Q: An arginine stands among the leucines at one site on a DUF559 domain-containing protein from a Caulobacteraceae bacterium. Here are that target and an 89-residue minibinder.

Target: MKLKSLSPTKRFELLWKNMNGQELIKEHRFHPTRKWRVDFWHSSGVAIEIEGGVWTGGRHTRGKGFIADMEKYNALAEMGILVFRIPAHQINLQWLAPIHDTVQRGGSMSYLKLLKRIEDASV

Starting binder: MFKEAKKELKENGFSDKQVEKAIKRLYKLYKSLGGSTDPKEIEQMMGIFAKVVVQIVNAADDDDDNDVVNGFLAEIAKAAFLQYQAALQ

The predicted pose of the binder on its target:
């Protein structure tokens, strides 16, 4: 088997599993009205994005896609979601360890407090 | 020797020749990570490494080559090794 035959997403999943990472939700929609998705999600308010195509005219290098990404990441920040971005060719322990540590420490306190206030207000 | 690792590989479709080759490569990897000479730790960690090999093979979409690429195998095996060592403390 060659490394090129495994997608970045599959490589991330295998490495995360072998780090004893907590379960993640794939292709999670985090926004109540917009169709934005993050590649991986942990319910403590941690989002993970695997980035590819930077030099080939992908969405991060063109104006329209670039602006749309700004809106998405500003929305994540407003919701208190911690966002980690990994280059598709850097699926390794060095890049994943800080994310793993963040999840193990309980994720985003700001996000969890926001959810709690919303839940309490609806009672 | 290496009972759990051989069992895992054979149960997942590796031929006897493939098992022998994989065991040699996995044991070299174990030593390069600083694994101890304790027979119980060797047996346990080699079994874990065999499961990593199977995970990689089962995740592959490409059927060009059944051999595990050393670079990615080494990264995942290192993650599993570090988790095992942390659990011993």
């Amino acid at each position: 088997m060659k490394l090129k035959s495994l997608s970045p997403t599959k490589r991330f999943e295998l490495l995360w599993k072998n780090m004893n990472g907590q379960e993640l939700i794939k292709e999670h929609r985090f926004h109540p009205t917009r169709k934005w998705r993050v590649d991986f999600w942990h319910s403590s308010g941690v989002a993970i994005e695997i980035e590819g195509g930077v030099w080939t005219g992908g969405r991060h290098t063109r104006g329209k896609g670039f602006i749309a990404d700004m809106e998405k990441y500003n929305a994540l920040a407003e919701m208190g979601i911690l966002v980690f971005r990994i280059p598709a060719h850097q699926i390794n322990l060095q890049w994943l360890a800080p994310i793993h540590d963040t999840v193990q420490r309980g994720g985003s306190m700001s996000y969890l407090k926001l959810l709690k206030r919303i839940e309490d207000a609806s009672v | 020797m290496f009972k759990e690792a051989k069992k895992e590989l054979k149960e997942n479709g590796f031929s006897d020749k493939q098992v022998e080759k994989a065991i040699k490569r996995l044991y070299k990897l174990y030593k390069s990570l600083g694994g101890s000479t304790d027979p119980k730790e060797i047996e346990q960690m080699m079994g874990i490494f065999a499961k990593v090999v199977v995970q990689i093979v089962n995740a592959a979409d490409d059927d060009d080559d059944n051999d595990v690429v050393n670079g990615f195998l080494a990264e995942i095996a290192k993650a599993a090794f570090l988790q095992y060592q942390a659990a011993l403390q």

How do they meet?

A: The binder's helix 4 lies against the target's R11, L14, L15, N18 and L93, with helix 3 and a loop adding contacts. All structures and binding effects here are model predictions, not experimental findings. Replacements are always in the binder, and each candidate is compared with the running best, initially the starting design.

Q: The first candidate is Q55N+A79W. Q55 hydrogen-bonds to the target's N18, while A79 rests against N18 and L93. What happens?

A: The modelled interaction gets much weaker, with no reliable placement of the binder. The shorter asparagine may fall short of N18, or tryptophan may crowd a spot that fits alanine. Their effects cannot be separated.

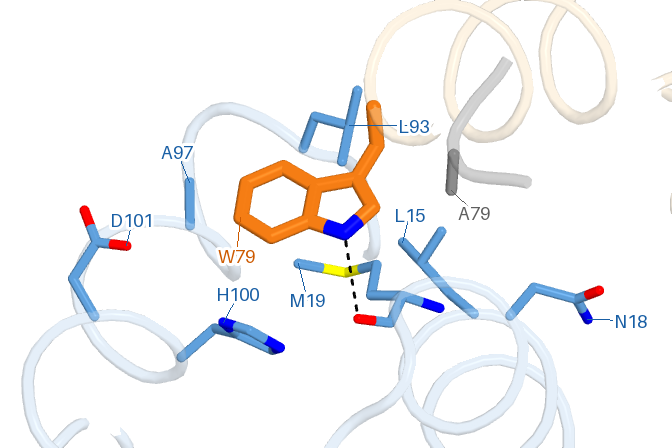
A79W near the target's N18 and L93, with the old side chain gray, the new one orange and target residues blue. In every panel, a dashed line is a polar contact in that particular model; a bond that most other predictions lack is treated as absent in the text.

Q: And V57S+F72D? V57 grazes the target's M1, and F72 lies against R11.

A: This pair greatly weakens the modelled interaction and leaves the pose uncertain. Both replacements trade a hydrophobic side chain for a small polar one, so lost packing could be responsible, at either position or both.

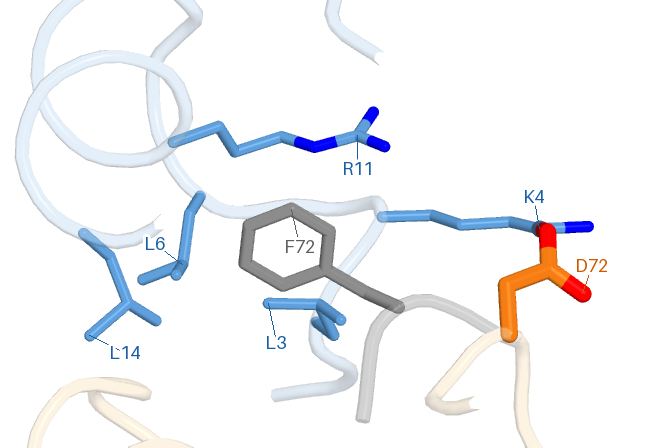
F72D with the target's L6, R11 and L14.

Q: D65, in the loop, touches the target's M1 and hydrogen-bonds to its backbone. What does D65G do?

A: The modelled interaction gets stronger, and this becomes the running best. G65 has no lasting target contact, and A79 loses its contact with L93, so the contacts do not explain the gain. Perhaps glycine relaxes the loop or eases repulsion in its run of aspartates.

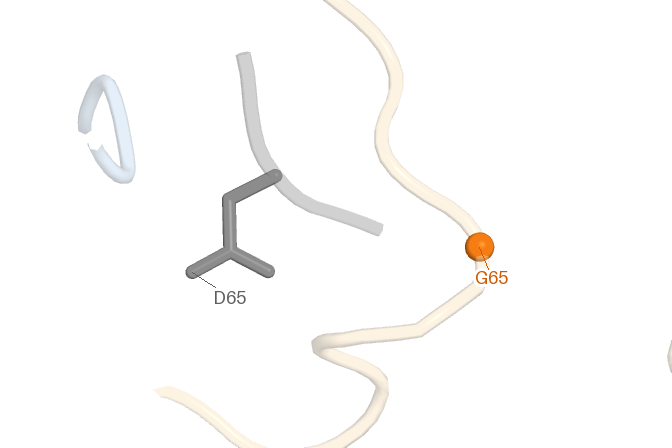
D65G, with the old binder laid onto the new pose and no target residue close enough to draw.

Q: With G65 in place, what about E75V? In helix 4, E75 sits against the target's N92 and hydrogen-bonds to the backbone of L93.

A: The modelled interaction becomes far weaker, and no dependable pose emerges. Valine is shorter and its side chain cannot hydrogen-bond, which probably removes an anchor on this target loop.

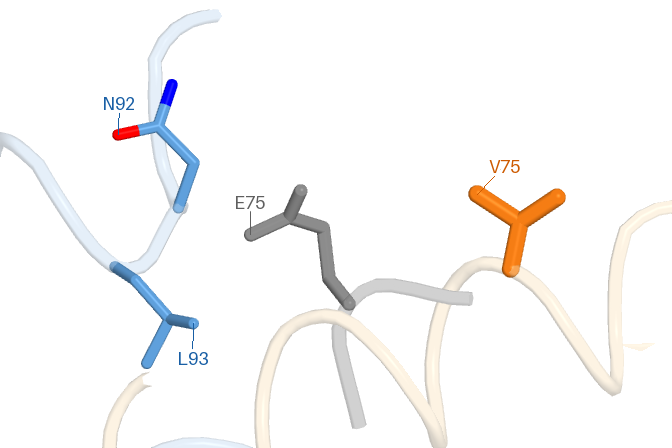
E75V overlaid on the earlier pose, by the target's N92 and L93.

Q: How does F72D fare alone? The ring now contacts the target's L6 and R11.

A: Again the modelled interaction is much weaker, without a credible pose. In this version of the binder, aspartate apparently cannot make up for the ring's packing, even with an arginine nearby.

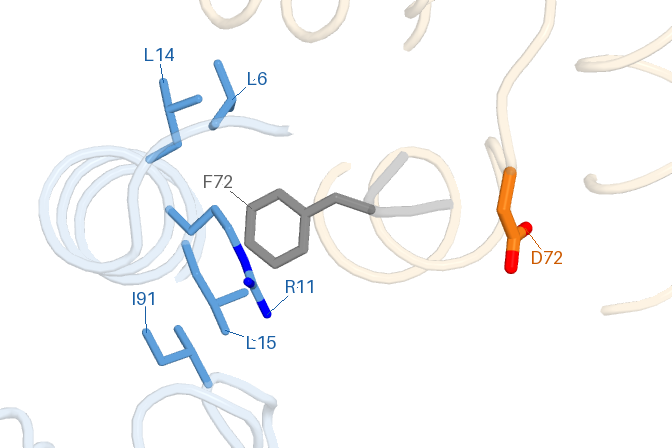
F72D overlaid on the earlier pose, near the target's L6, R11 and L14.

Q: Next is I56Y+L82A. I56, in helix 3, brushes the target's L6 and L14, while L82 has no regular target contact.

A: The result is a far weaker modelled interaction, with the binder's position unresolved. Tyrosine may be too large beside those leucines, or trimming L82 may unsettle the binder's own fold.

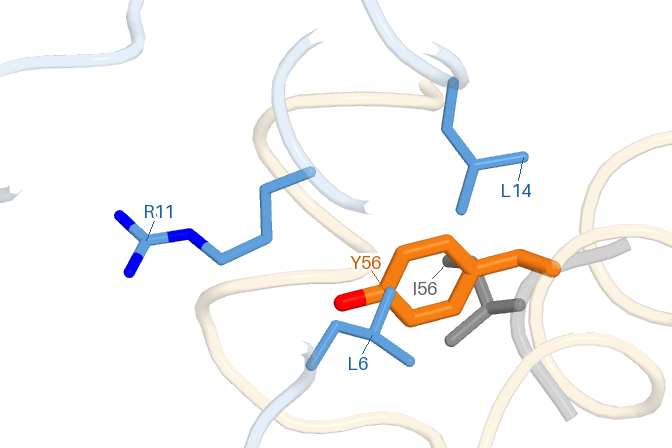
I56Y overlaid on the earlier pose, with the target's L6, R11 and L14.

Q: I76 nestles against the target's L14, L15 and N18. What comes of I76M?

A: The modelled interaction gets weaker. M76 touches the same residues, and F72 even gains contact with L14 and L15, so the contacts offer no clear reason. The stiffer, branched isoleucine may simply fit better than flexible methionine.

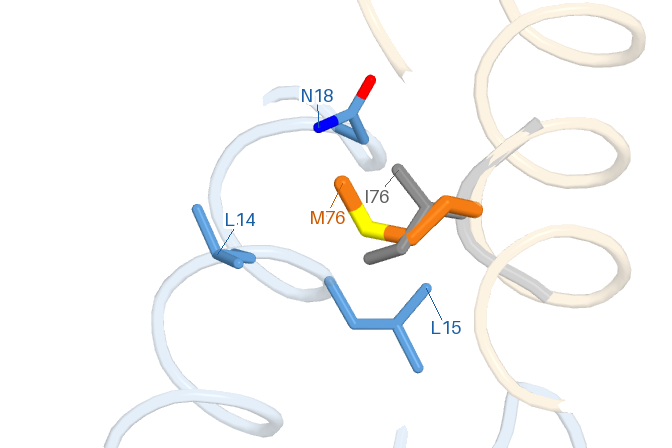
I76M against the target's L14, L15 and N18.

Q: What about N66K+V69N, at loop positions that make no consistent contact with the target?

A: Together they strengthen the modelled interaction and join G65 in the running best. K66 still has no steady partner, and N69 only skims the target's L3. Elsewhere, F72 picks up L14 and A79 regains L93. A reshaped loop may seat helix 4 better, though neither replacement can be credited alone.

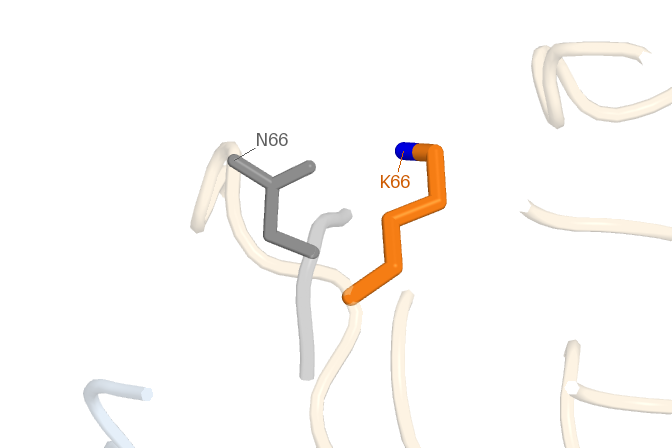
N66K, with no target residue close enough to draw.

Q: On that background comes F72D, with the ring lying against the target's L6, R11 and L14. What is the outcome?

A: The modelled interaction gets much stronger, and D72 enters the running best. The pose shifts. D72 forms a salt bridge with R11, hydrogen-bonds to the backbone of L6, and touches S5 and L6. N69 now hydrogen-bonds to the backbone of the target's L3, while I56 settles against L6 and Q55 against L14.

This candidate differs from the earlier lone F72D only by N66K+V69N. The altered loop probably supports a pose in which aspartate finds polar partners and helix 3 covers the leucines the ring used to touch. The same replacement can thus have opposite effects in different surroundings.

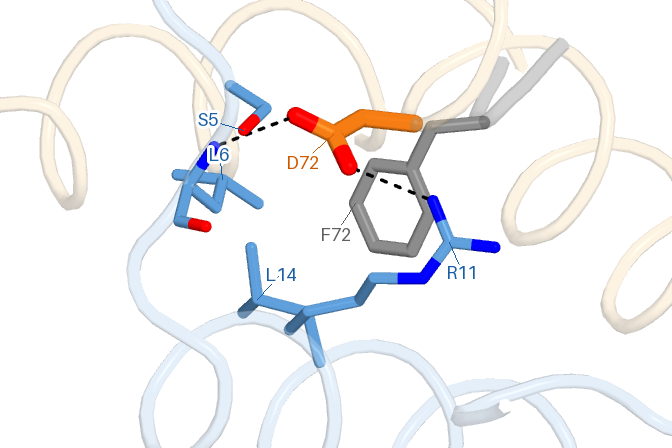
F72D among the target's S5, L6, R11 and L14.

Q: A60, in helix 3, now has only a glancing contact with the target's L6. How does A60L do?

A: It makes the modelled interaction far weaker. L60 presses on the target's K4 and L6, and the backbones of D67 and N69 hydrogen-bond to that of K4. However, both lose their hold on L3, and G71 loses its backbone hydrogen bond to R11. The added bulk seems to rearrange the target's N-terminal stretch against the binder, and the new contacts do not compensate.

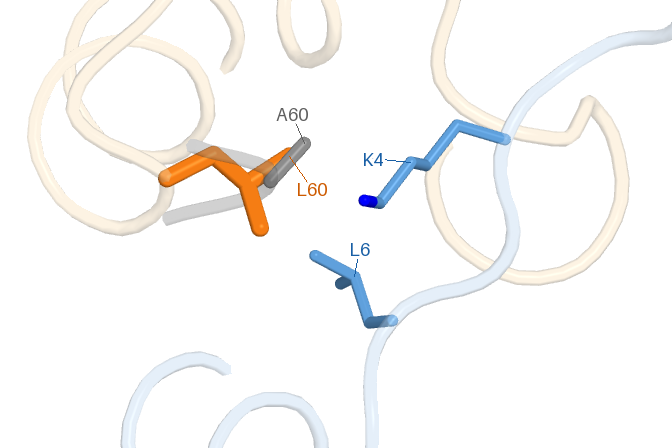
A60L beside the target's K4 and L6.

Q: N69 hydrogen-bonds to the backbone of the target's L3 and leans on S5. And with N69E?

A: The modelled interaction weakens sharply, and the pose becomes unreliable. Glutamate is longer and lacks the amide's hydrogen-bond donor, so it may not keep the link to L3. It also adds negative charge to an acidic loop.

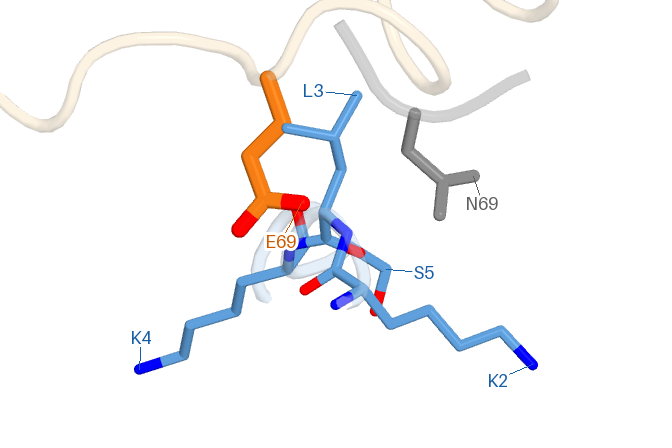
N69E overlaid on the earlier pose, along the target's K2, L3, K4 and S5.

Q: K78, in helix 4, lies against the target's L93. What follows from K78N?

A: A much weaker modelled interaction follows, with no trustworthy pose. Lysine's long hydrocarbon stem can cover a leucine, which the short, polar asparagine probably cannot do. Losing the charge may also matter.

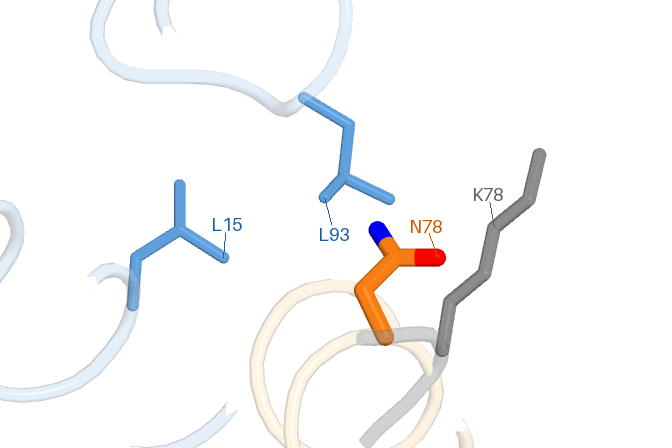
K78N overlaid on the earlier pose, near the target's L15 and L93.

Q: The loop residue D67 rests on the target's L3. What does D67V change?

A: The modelled interaction gets far weaker. The pose moves, V67 has no stable target contact, N69 lets go of L3 and S5, and Q55 loses K17. Valine might seem a natural neighbour for leucine, but aspartate may be what holds this loop in shape.

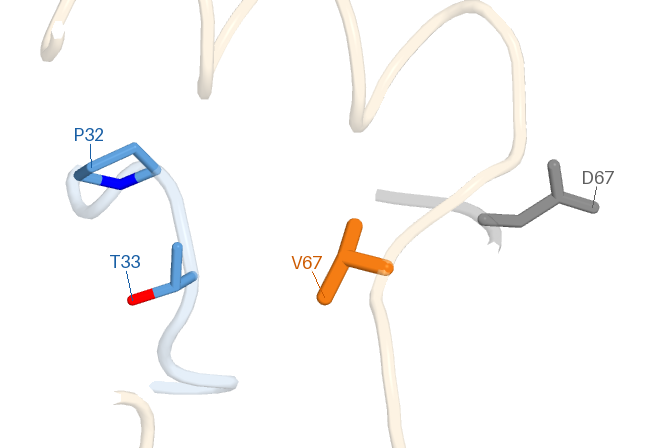
D67V with the target's P32 and T33, the old binder laid onto the new pose.

Q: Consider I56V+K78A. I56 contacts the target's L6 and L14, and K78 contacts L93.

A: Here the modelled interaction is greatly weakened, and the binder has no settled placement. Both side chains shrink, plausibly leaving gaps against the leucines. That agrees with K78N, but says little about I56V alone.

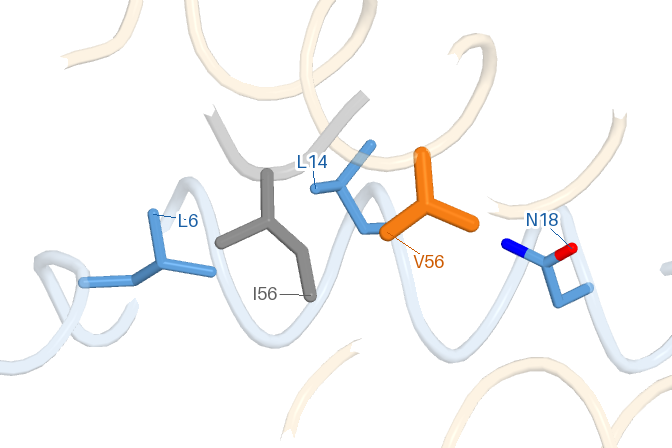
I56V overlaid on the earlier pose, with the target's L6, L14 and N18.

Q: A59, in helix 3, touches the target's K10 and hydrogen-bonds to it through its own backbone. How about A59V?

A: The modelled interaction stays about the same, so the running best keeps A59. V59 touches K10 and reaches L14, but the hydrogen bond to K10 goes, as does the one from G71 to R11. Extra packing may roughly offset those losses.

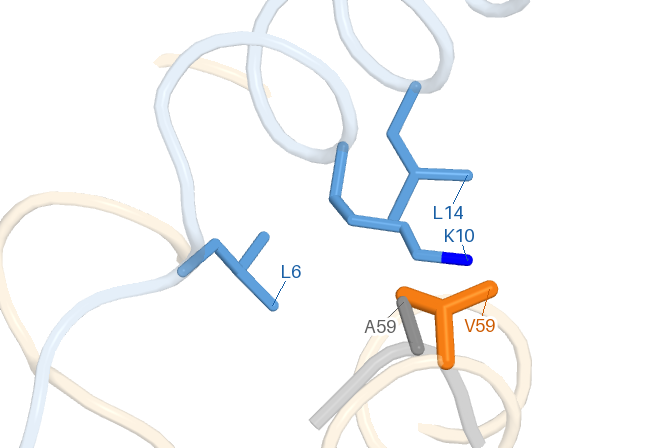
A59V near the target's L6, K10 and L14.

Q: In the loop, D61 forms a salt bridge with the target's K10. What happens with D61K?

A: The modelled interaction turns much weaker, and no convincing pose remains. Reversing the charge puts lysine opposite lysine, likely replacing attraction with repulsion.

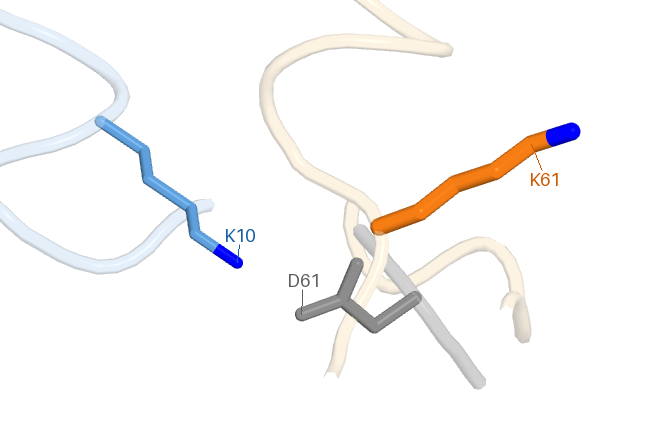
D61K overlaid on the earlier pose, by the target's K10.

Q: And A59K+D67P? A59 has its packing and backbone hydrogen bond with the target's K10, and D67 sits on L3.

A: They leave the modelled interaction far weaker and the pose in doubt. K59 would bring positive charge close to K10, while proline could distort the loop at a position already sensitive to valine. Either might be enough.

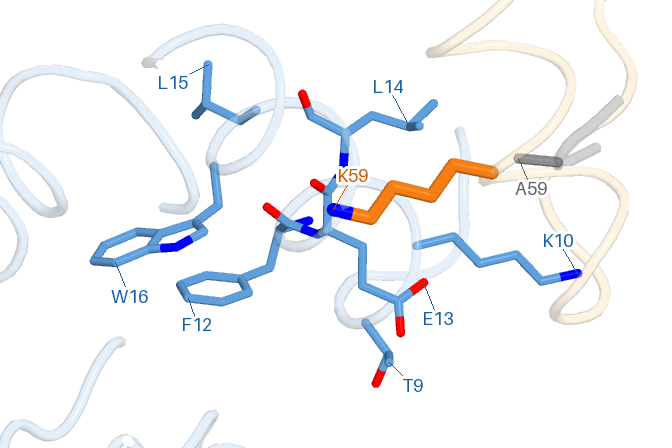
A59K overlaid on the earlier pose, near the target's K10, E13 and L14.

Q: What about K78F+Q83L? K78 meets the target's L93, while Q83 touches M19 and N20, hydrogen-bonding to N20 and to the backbone of M19.

A: The modelled interaction gets much weaker, with no well-defined pose. Leucine cannot make glutamine's side-chain hydrogen bonds, and a rigid ring may fit L93 less well than a flexible lysine. The share of each is unknown.

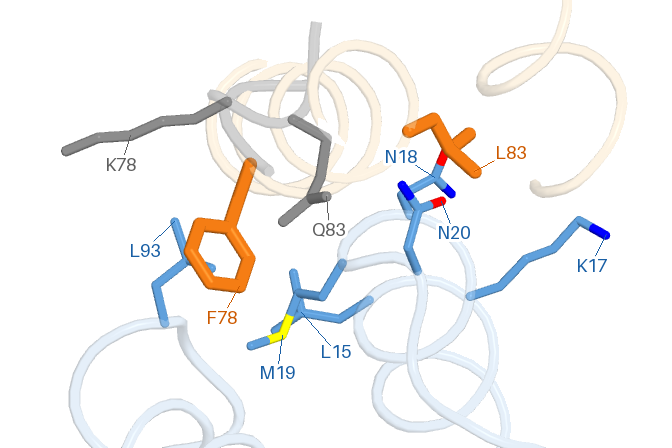
K78F+Q83L overlaid on the earlier pose, with the target's M19, N20 and L93.

Q: Which design is best overall?

A: It is the one carrying D65G+N66K+V69N+F72D. Its modelled interaction is much stronger than the starting design's, and its interface is predicted with confidence.

Final binder: MFKEAKKELKENGFSDKQVEKAIKRLYKLYKSLGGSTDPKEIEQMMGIFAKVVVQIVNAADDDDGKDVNNGDLAEIAKAAFLQYQAALQ

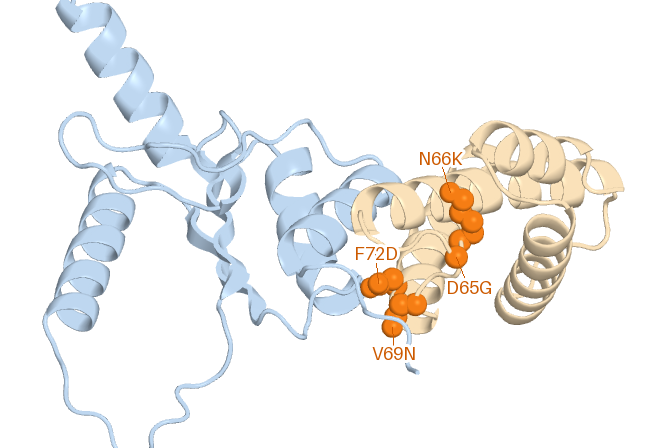
The final complex, with the target pale blue, the binder pale orange and side chains that differ from the start as orange spheres.

Q: So what does this target want from a binder?

A: The predictions favor a closely fitted hydrophobic centre with polar anchors around it. In the centre, the binder's I56 and I76 cover the target's L6, L14 and L15, the small A79 and A80 lie against N18, and the long K78 rests on L93. The target's positive charges are met by acids, D61 for K10 and D72 for R11, although D72 is favored only in the loop setting that includes K66 and N69.

Hydrogen bonds to the target's backbone secure the edges: N69 to L3, D72 to L6, E75 to L93 and Q83 to M19. The binder's Q55 adds one to N18. In the loop, the predictions prefer glycine at 65 and aspartate at 67, while position 59 in helix 3 accepts alanine or valine.

They argue against bulk at 60, methionine at 76, a shorter side chain at 78, positive charge facing K10, glutamate at 69, and valine at 67 or 75. Large aromatics at 56, 78 or 79 also look unfavorable, though that evidence comes only from paired replacements.